# Fitting a minibinder to a bacterial cytidyltransferase-like protein

A phenylalanine on a beta strand, together with two valines, forms a hydrophobic patch bordered by charged residues on the target, a bacterial cytidyltransferase-like domain-containing protein. All structures and outcomes described here are computed predictions, not laboratory measurements.

Target sequence: MFKLLKIVKVVMVFGAFDGLHPGHLHFFREAKKFGDFLVVSVGTDKNVEKIKGKKPLFHQDERLDLVRECKFVDNAVIGAESEFYDHIKSFKPDVICLGYDQWAKEDEVRGELDKVGLKSTVIKRLKAYEPLRAKSTITKQNSVDF

Starting minibinder, 70 residues: SELEELMRAIRETIEELERKIKEKPTEDLEKLLRILKMLLKRLEFTGPVLPHIRESAMKLIEKAEEAIAQ

This is the structural model for those sequences.
């Protein structure tokens, strides 16, 4: 079998990450298992407010700073306000990891990645972090979002 | 400092990659160059070097040196 040699795998994930909690750290750790270099795209304040219907607790630069300090995160960036897939294209990730409850459908993501020329990028859906004590809160408020 | 030494090593590796890419561009060399440039930019505005960042940088430098030698 002929294999294409993969020198370094880049993994990319997305979210608001508004007040880090164990679920976010679990998400980063599991995503890092799919590659060698983890890039985290932190949602802009505008997009978080648009998606959630309220302002985030922390400004995007504060959320970025918190994510940058996480052990598994090799690079963190502020996401695009628009042109989400052009933003992804600029990083040319080998793997994109989605949280179990992120609304993006894999078929739609696949189609959009193909349109921007990222035909070999793999999509992985990750399991939720489920600590018993915080389960109800995590299910409602702290699920990983786009 | 440790940060300055690490950044210098990354810059030297970037220069070697750029020279090799001019000779014969490959997807692997261009990918390594892109990642090292991202890492260098990440380090320019950071304080003490986090251990996992140092580890990632050293692995990337090693991979680049191997690819350049081919």
């Amino acid at each position: 079998m002929f294999k294409l040699l993969k020198i370094v795998k880049v993994v990319m994930v997305f979210g608001a990450f508004d007040g880090l909690h164990p679920g976010h750290l679990h998400f980063f750790r599991e995503a890092k298992k799919f590659g060698d270099f983890l890039v985290v795209s932190v949602g802009t304040d505008k997009n978080v407010e648009k998606i959630k219907g309220k302002k985030p607790l922390f400004h995007q630069d504060e959320r970025l700073d918190l994510v940058r300090e996480c052990k598994f995160v090799d690079n963190a960036v502020i996401g695009a306000e628009s042109e989400f897939y052009d933003h992804i294209k600029s990083f040319k990730p080998d793997v994109i990891c989605l949280g179990y409850d992120q609304w993006a459908k894999e078929d739609e993501v696949r189609g959009e990645l193909d349109k921007v020329g990222l035909k070999s990028t793999v999509i992985k859906r990750l399991k939720a972090y489920e600590p018993l004590r915080a389960k109800s809160t995590i299910t409602k408020q702290n699920s990983v979002d786009f | 400092s440790e940060l300055e030494e690490l950044m210098r090593a990354i810059r030297e590796t970037i220069e070697e990659l750029e020279r090799k890419i001019k000779e014969k561009p490959t997807e692997d060399l261009e990918k390594l160059l892109r990642i090292l440039k991202m890492l260098l930019k990440r380090l320019e505005f950071t304080g003490p070097v986090l251990p996992h960042i140092r580890e990632s940088a050293m692995k990337l430098i090693e991979k680049a040196e191997e690819a350049i030698a081919q």

The binder meets the target with its second and third helices. Its Ile35, Leu39 and Leu60 gather around that phenylalanine, Phe37, while its His52 and Ser56 hydrogen-bond to the target loop running from Cys70 to Asp74. Each swap is made on the best design so far and compared with it.

## Around target Arg68 and Glu69

What does R42Q do in helix 2, where the binder's Arg42 lies against target Arg68 and hydrogen-bonds to its backbone? Predicted binding is greatly improved, and the swap is kept. Gln42 hydrogen-bonds to the backbone of target Ala76. Nearby, binder Leu50 settles against target Arg68 and Glu69, and binder His52 gains a bond to the Arg68 backbone. Both the new contacts and relief from charge repulsion probably contribute.

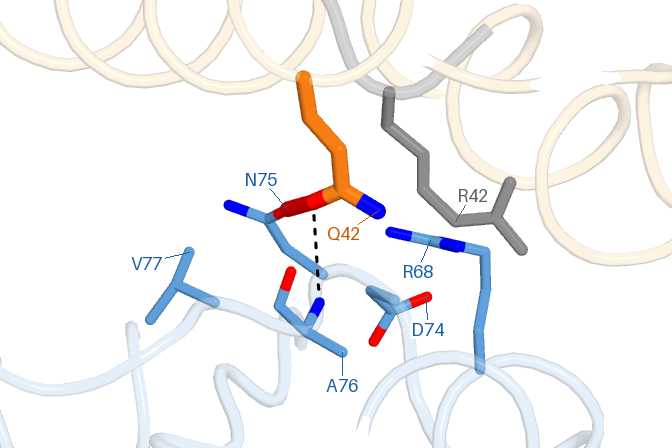
R42Q, with the old side chain in gray, the new one in orange, and target residues including Arg68 and Ala76 in blue. Here and below, any dashes link polar atoms that lie close in one sampled model; the text counts only contacts that most of the models share.

How does L50R fare, replacing the binder loop leucine that now rests on target Arg68 and Glu69? It underperforms in silico, so leucine stays. Arg50 forms a salt bridge with Glu69 but gives up the contact with Arg68. A positive charge so near that arginine may cost more than the salt bridge returns.

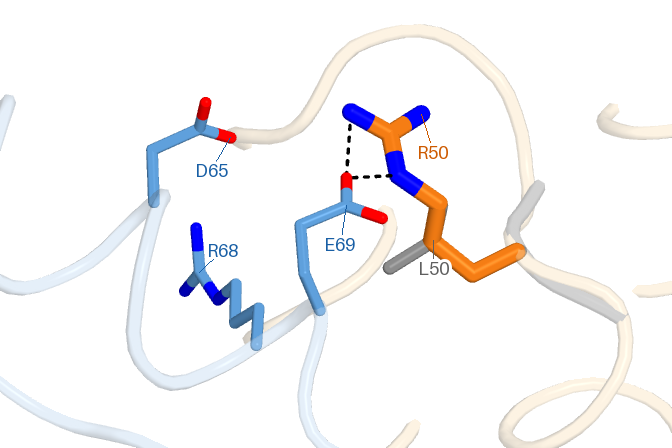
L50R beside target Asp65, Arg68 and Glu69.

## The Phe37 patch and the binder's tail

What follows from I35M in helix 2, where the binder's isoleucine covers target Val8, Val10 and Phe37? The swap is predicted to impair binding severely and is dropped. Methionine touches the same residues, while binder Lys31 comes close to the like-charged target Lys6. These contacts hardly explain so large a loss, though a longer, more flexible side chain may fit less comfortably.

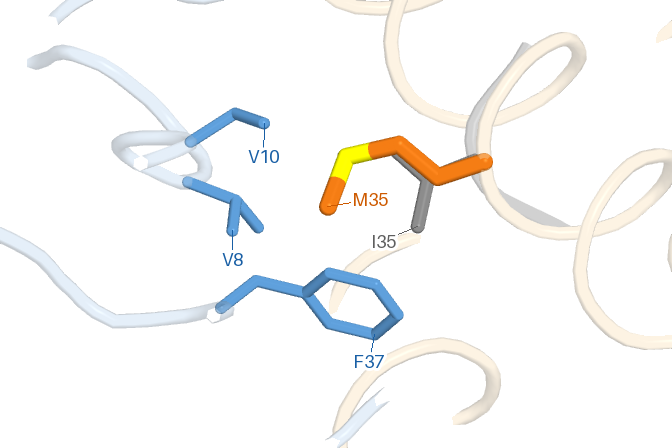
I35M against target Val8, Val10 and Phe37.

What about Q70G, at the binder's last residue, which has no lasting contact with the target in this design? Predicted binding is essentially unchanged, and glutamine is retained. Glycine makes no stable contact either, suggesting that the chain end contributes little.

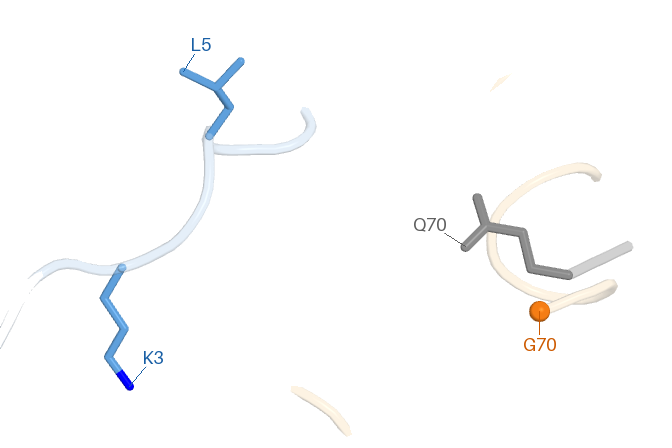
Q70G near target Lys3 and Leu5.

How does the design respond to L39R, at a helix 2 leucine that leans on target Phe37? This is expected to hurt badly and is not carried forward. Arg39 cannot be placed reliably, so its contacts are unknown. A plausible cause is the cost of stripping water from a charged group to put it beside a hydrophobic patch.

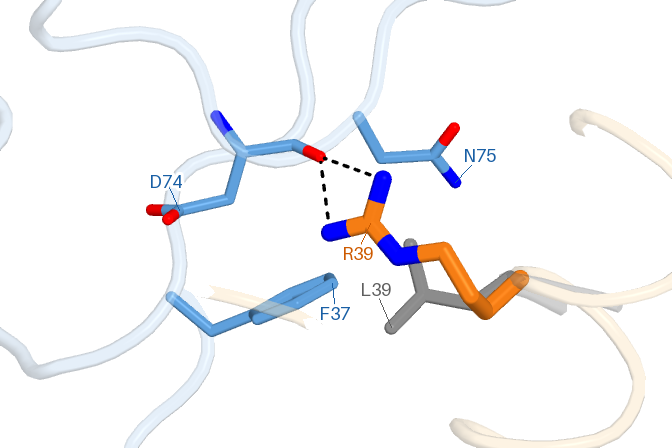
L39R with target Phe37, Asp74 and Asn75.

## The charged borders

What happens with Q42E, which turns the binder amide bonded to the backbone of target Ala76 into an acid? Predicted binding is sharply reduced, and Gln42 remains. Glutamate makes a salt bridge with target Arg68 but loses the backbone bond. Unlike glutamine, a carboxylate cannot donate a hydrogen bond, and it is costlier to remove from water, either of which could outweigh the charge pairing.

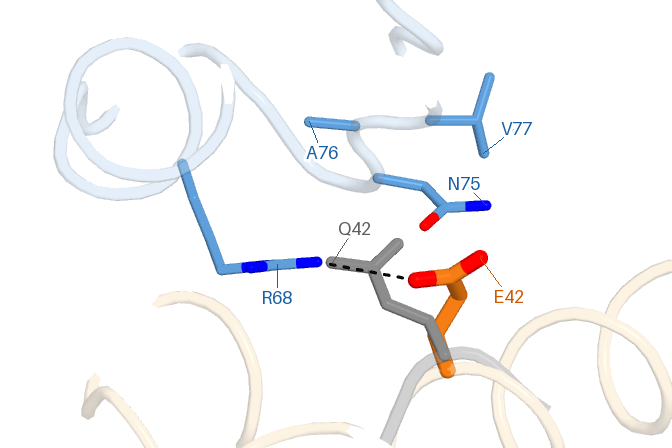
Q42E among target Arg68, Asn75, Ala76 and Val77.

Where does L50G lead, removing the binder side chain that lies across target Arg68 and Glu69? It is predicted to be strongly deleterious and is set aside. Glycine holds no steady contact, and binder Ile53 shifts from target Asp74 to Arg68. Lost packing and a looser loop are both likely causes.

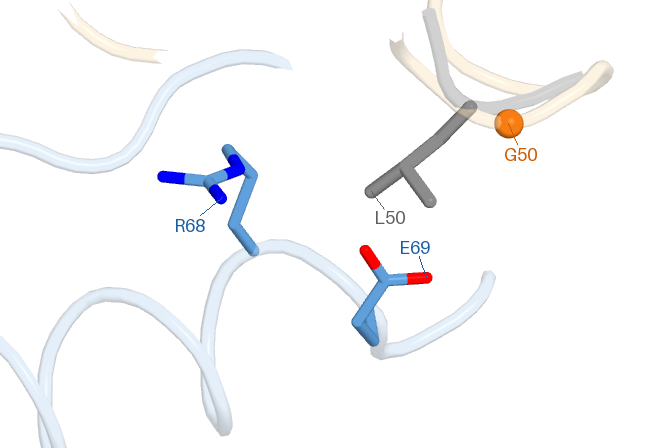
L50G next to target Arg68 and Glu69.

What is the effect of R34E in helix 2, where the binder's arginine presses against target Lys92 despite their shared positive charge? The design underperforms by a wide margin in silico, so Arg34 stays. Glu34 forms no salt bridge or other lasting contact. Binder Lys31 trades its bond to the backbone of target Val8 for one to the Lys92 backbone, and binder Lys63 loses touch with Val8. Arginine's packing, and the arrangement of its neighbours, seem to matter more than the repulsion.

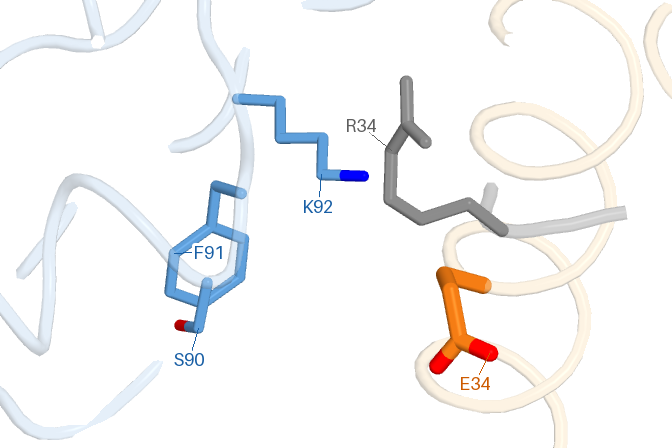
R34E alongside target Ser90, Phe91 and Lys92.

## Binder helix 3 and the loop before it

What comes of L60H, at a helix 3 leucine in contact with target Val8 and Phe37? It is predicted to improve binding and joins R42Q in the best design so far. Histidine keeps both contacts, while binder Lys31 reaches target Val10 and binder Met38 reaches Phe37. The position may lie at the edge of the patch, where a more polar residue is comfortable and lets its neighbours settle closer.

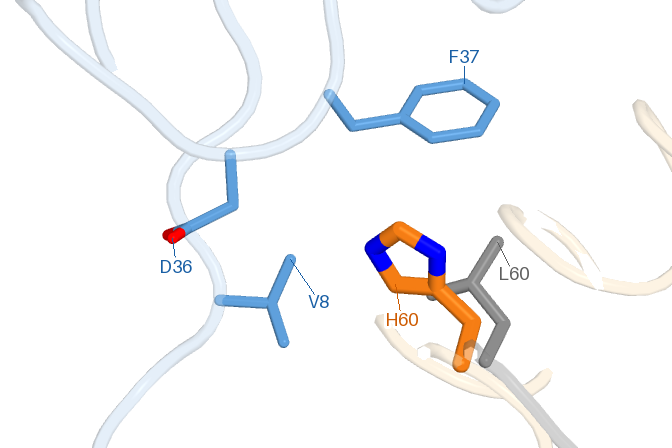
L60H facing target Val8, Asp36 and Phe37.

How does L50S compare, putting a small hydroxyl-bearing residue where the binder's leucine meets target Arg68 and Glu69? The swap is predicted to be neutral, and leucine is kept. Ser50 hydrogen-bonds to Glu69, while binder His60 slips off target Val8. The new bond may make up for the lost packing, something glycine cannot offer.

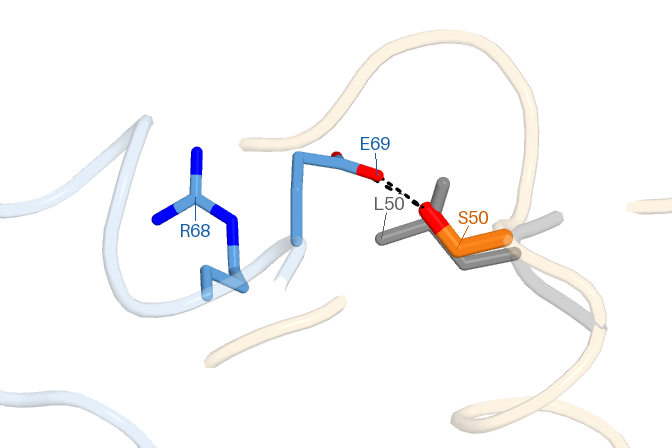
L50S with target Arg68 and Glu69.

## Along binder helix 2

What does D28Q change, given that the binder's aspartate touches target Ile7? It is expected to help and is carried forward with R42Q+L60H. Gln28 lies against both Ile7 and Val8 and hydrogen-bonds to the Val8 backbone. Binder Glu27 now meets Ile7, though it also nears the like-charged target Asp94, and binder Gln70 reaches target Leu5. Contacts from binder Lys31 to Val10 and from His60 to Val8 drop away. The likeliest source of the gain is a longer, neutral side chain that can reach the target's main chain.

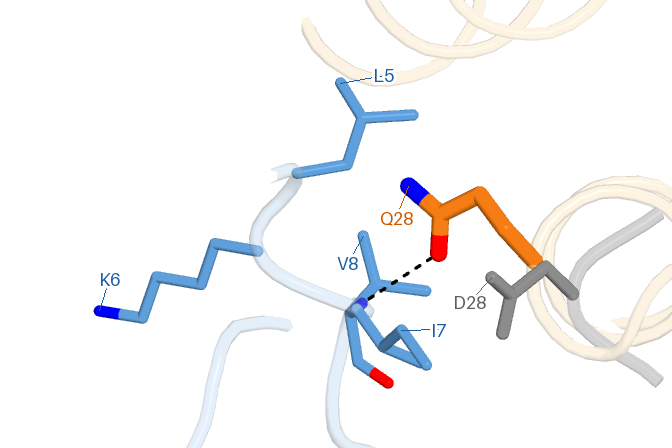
D28Q beside target Leu5, Lys6, Ile7 and Val8.

What does Q42F bring, now that the binder's Gln42 sits against target Arg68 and Asn75 and bonds to the backbones of Asp74 and Ala76? Predicted binding is much reduced, and the swap is discarded. Phenylalanine retains only the Asn75 contact. Its ring cannot replace the amide's hydrogen bonds, which probably accounts for the loss.

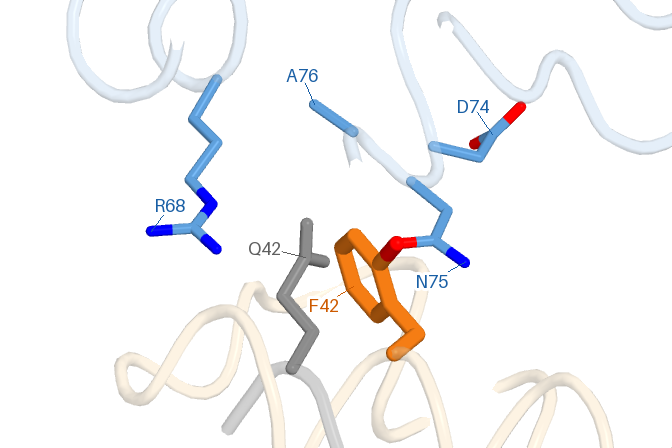
Q42F among target Arg68, Asp74, Asn75 and Ala76.

How does I35L perform, moving the branch point of the binder side chain that spans target Val8, Val10 and Phe37? Predicted binding is about the same, and isoleucine stays. Leu35 touches only Phe37, and binder Met38 loses its contact with that ring. Since methionine keeps the valine contacts yet fares far worse, a compact, branched shape may matter more here than reaching the whole patch.

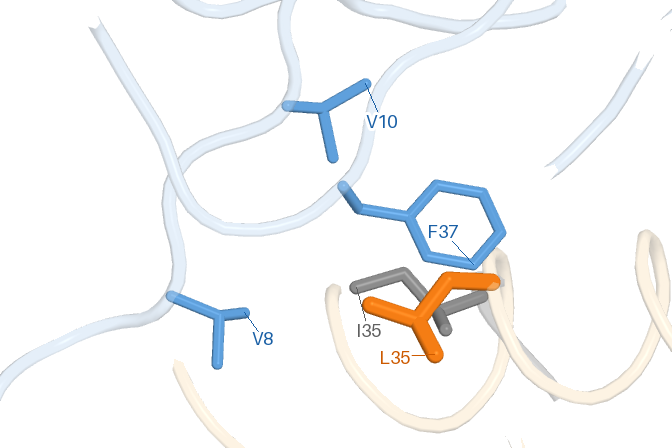
I35L at target Val8, Val10 and Phe37.

## Between target Phe37 and Arg68

What results from H60N, where the binder's histidine rests on target Phe37? The change is predicted to be neutral, leaving His60 in place. Asparagine only grazes the ring. This suggests that histidine's advantage over leucine owes more to polarity than to close packing on Phe37.

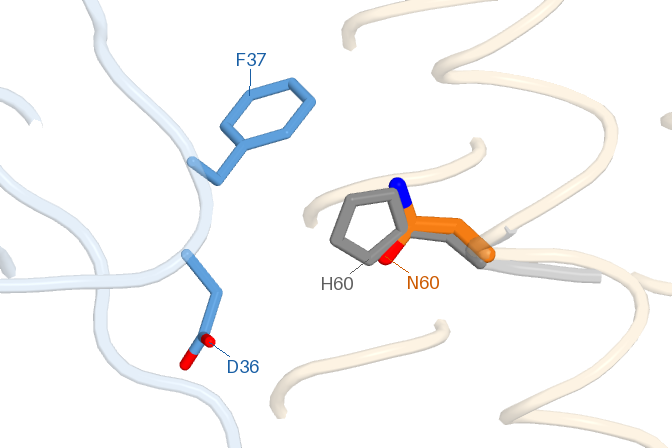
H60N near target Asp36 and Phe37.

And L50Y, which puts an aromatic residue in place of the binder leucine lying on target Arg68 and Glu69? It is expected neither to help nor to hurt, and is not adopted. Tyrosine preserves both contacts and adds a hydrogen bond to Glu69. The position seems to accept uncharged side chains of quite different sizes, provided they engage the target.

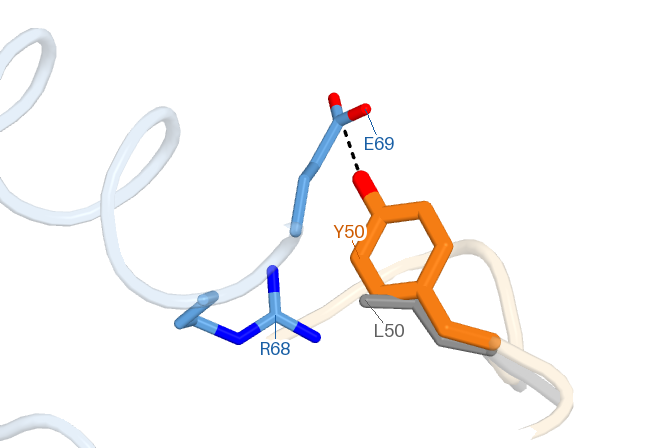
L50Y against target Arg68 and Glu69.

How does Q42Y turn out, replacing the binder glutamine that contacts target Arg68 and Asn75 and bonds to the Asp74 and Ala76 backbones? It is predicted to impair binding heavily, so glutamine is retained. Tyr42 touches Asn75 and Ala76 without making a hydrogen bond, and binder Glu27 moves away from target Asp94. The hydroxyl, at the far end of a rigid ring, is presumably misplaced for the bonds the amide makes.

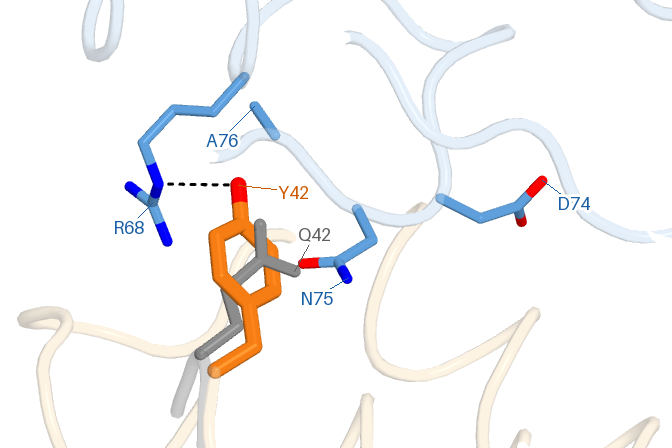
Q42Y with target Arg68, Asp74, Asn75 and Ala76.

## The interface as a whole

The best design overall is D28Q+R42Q+L60H. It far outperforms the starting binder in silico, and its interface is predicted with confidence.

Final sequence: SELEELMRAIRETIEELERKIKEKPTEQLEKLLRILKMLLKQLEFTGPVLPHIRESAMKHIEKAEEAIAQ

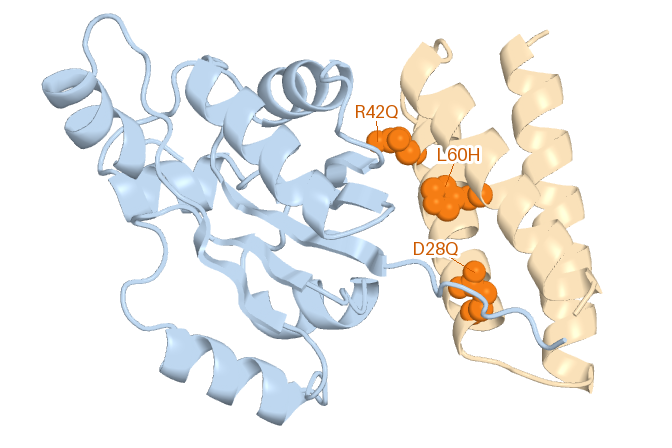
The final complex, with the target in pale blue, the binder in pale orange and the side chains of D28Q+R42Q+L60H as orange spheres.

What does this target want from a binder? The predictions favor a hydrophobic centre flanked by neutral side chains that hydrogen-bond to the target's backbone. Over target Phe37, that means isoleucine or leucine at binder position 35 and leucine at 39, with polar histidine or asparagine at 60. On the flanks, it means glutamine at 28 for the backbone of target Val8 and, above all, glutamine at 42 for the backbones of Asp74 and Ala76. Binder position 50 does well with leucine, serine or tyrosine, all uncharged and in touch with target Glu69. Binder Lys31, His52 and Ser56 supply further modelled hydrogen bonds, although no swap tests them.

The predictions disfavor charged or aromatic residues at binder position 42, methionine at 35, arginine at 39, and arginine or glycine at 50. They also caution against choosing a residue by charge alone: Glu42 and Arg50 each form a salt bridge, and Glu34 removes a like-charge pairing, yet all three reduce predicted binding.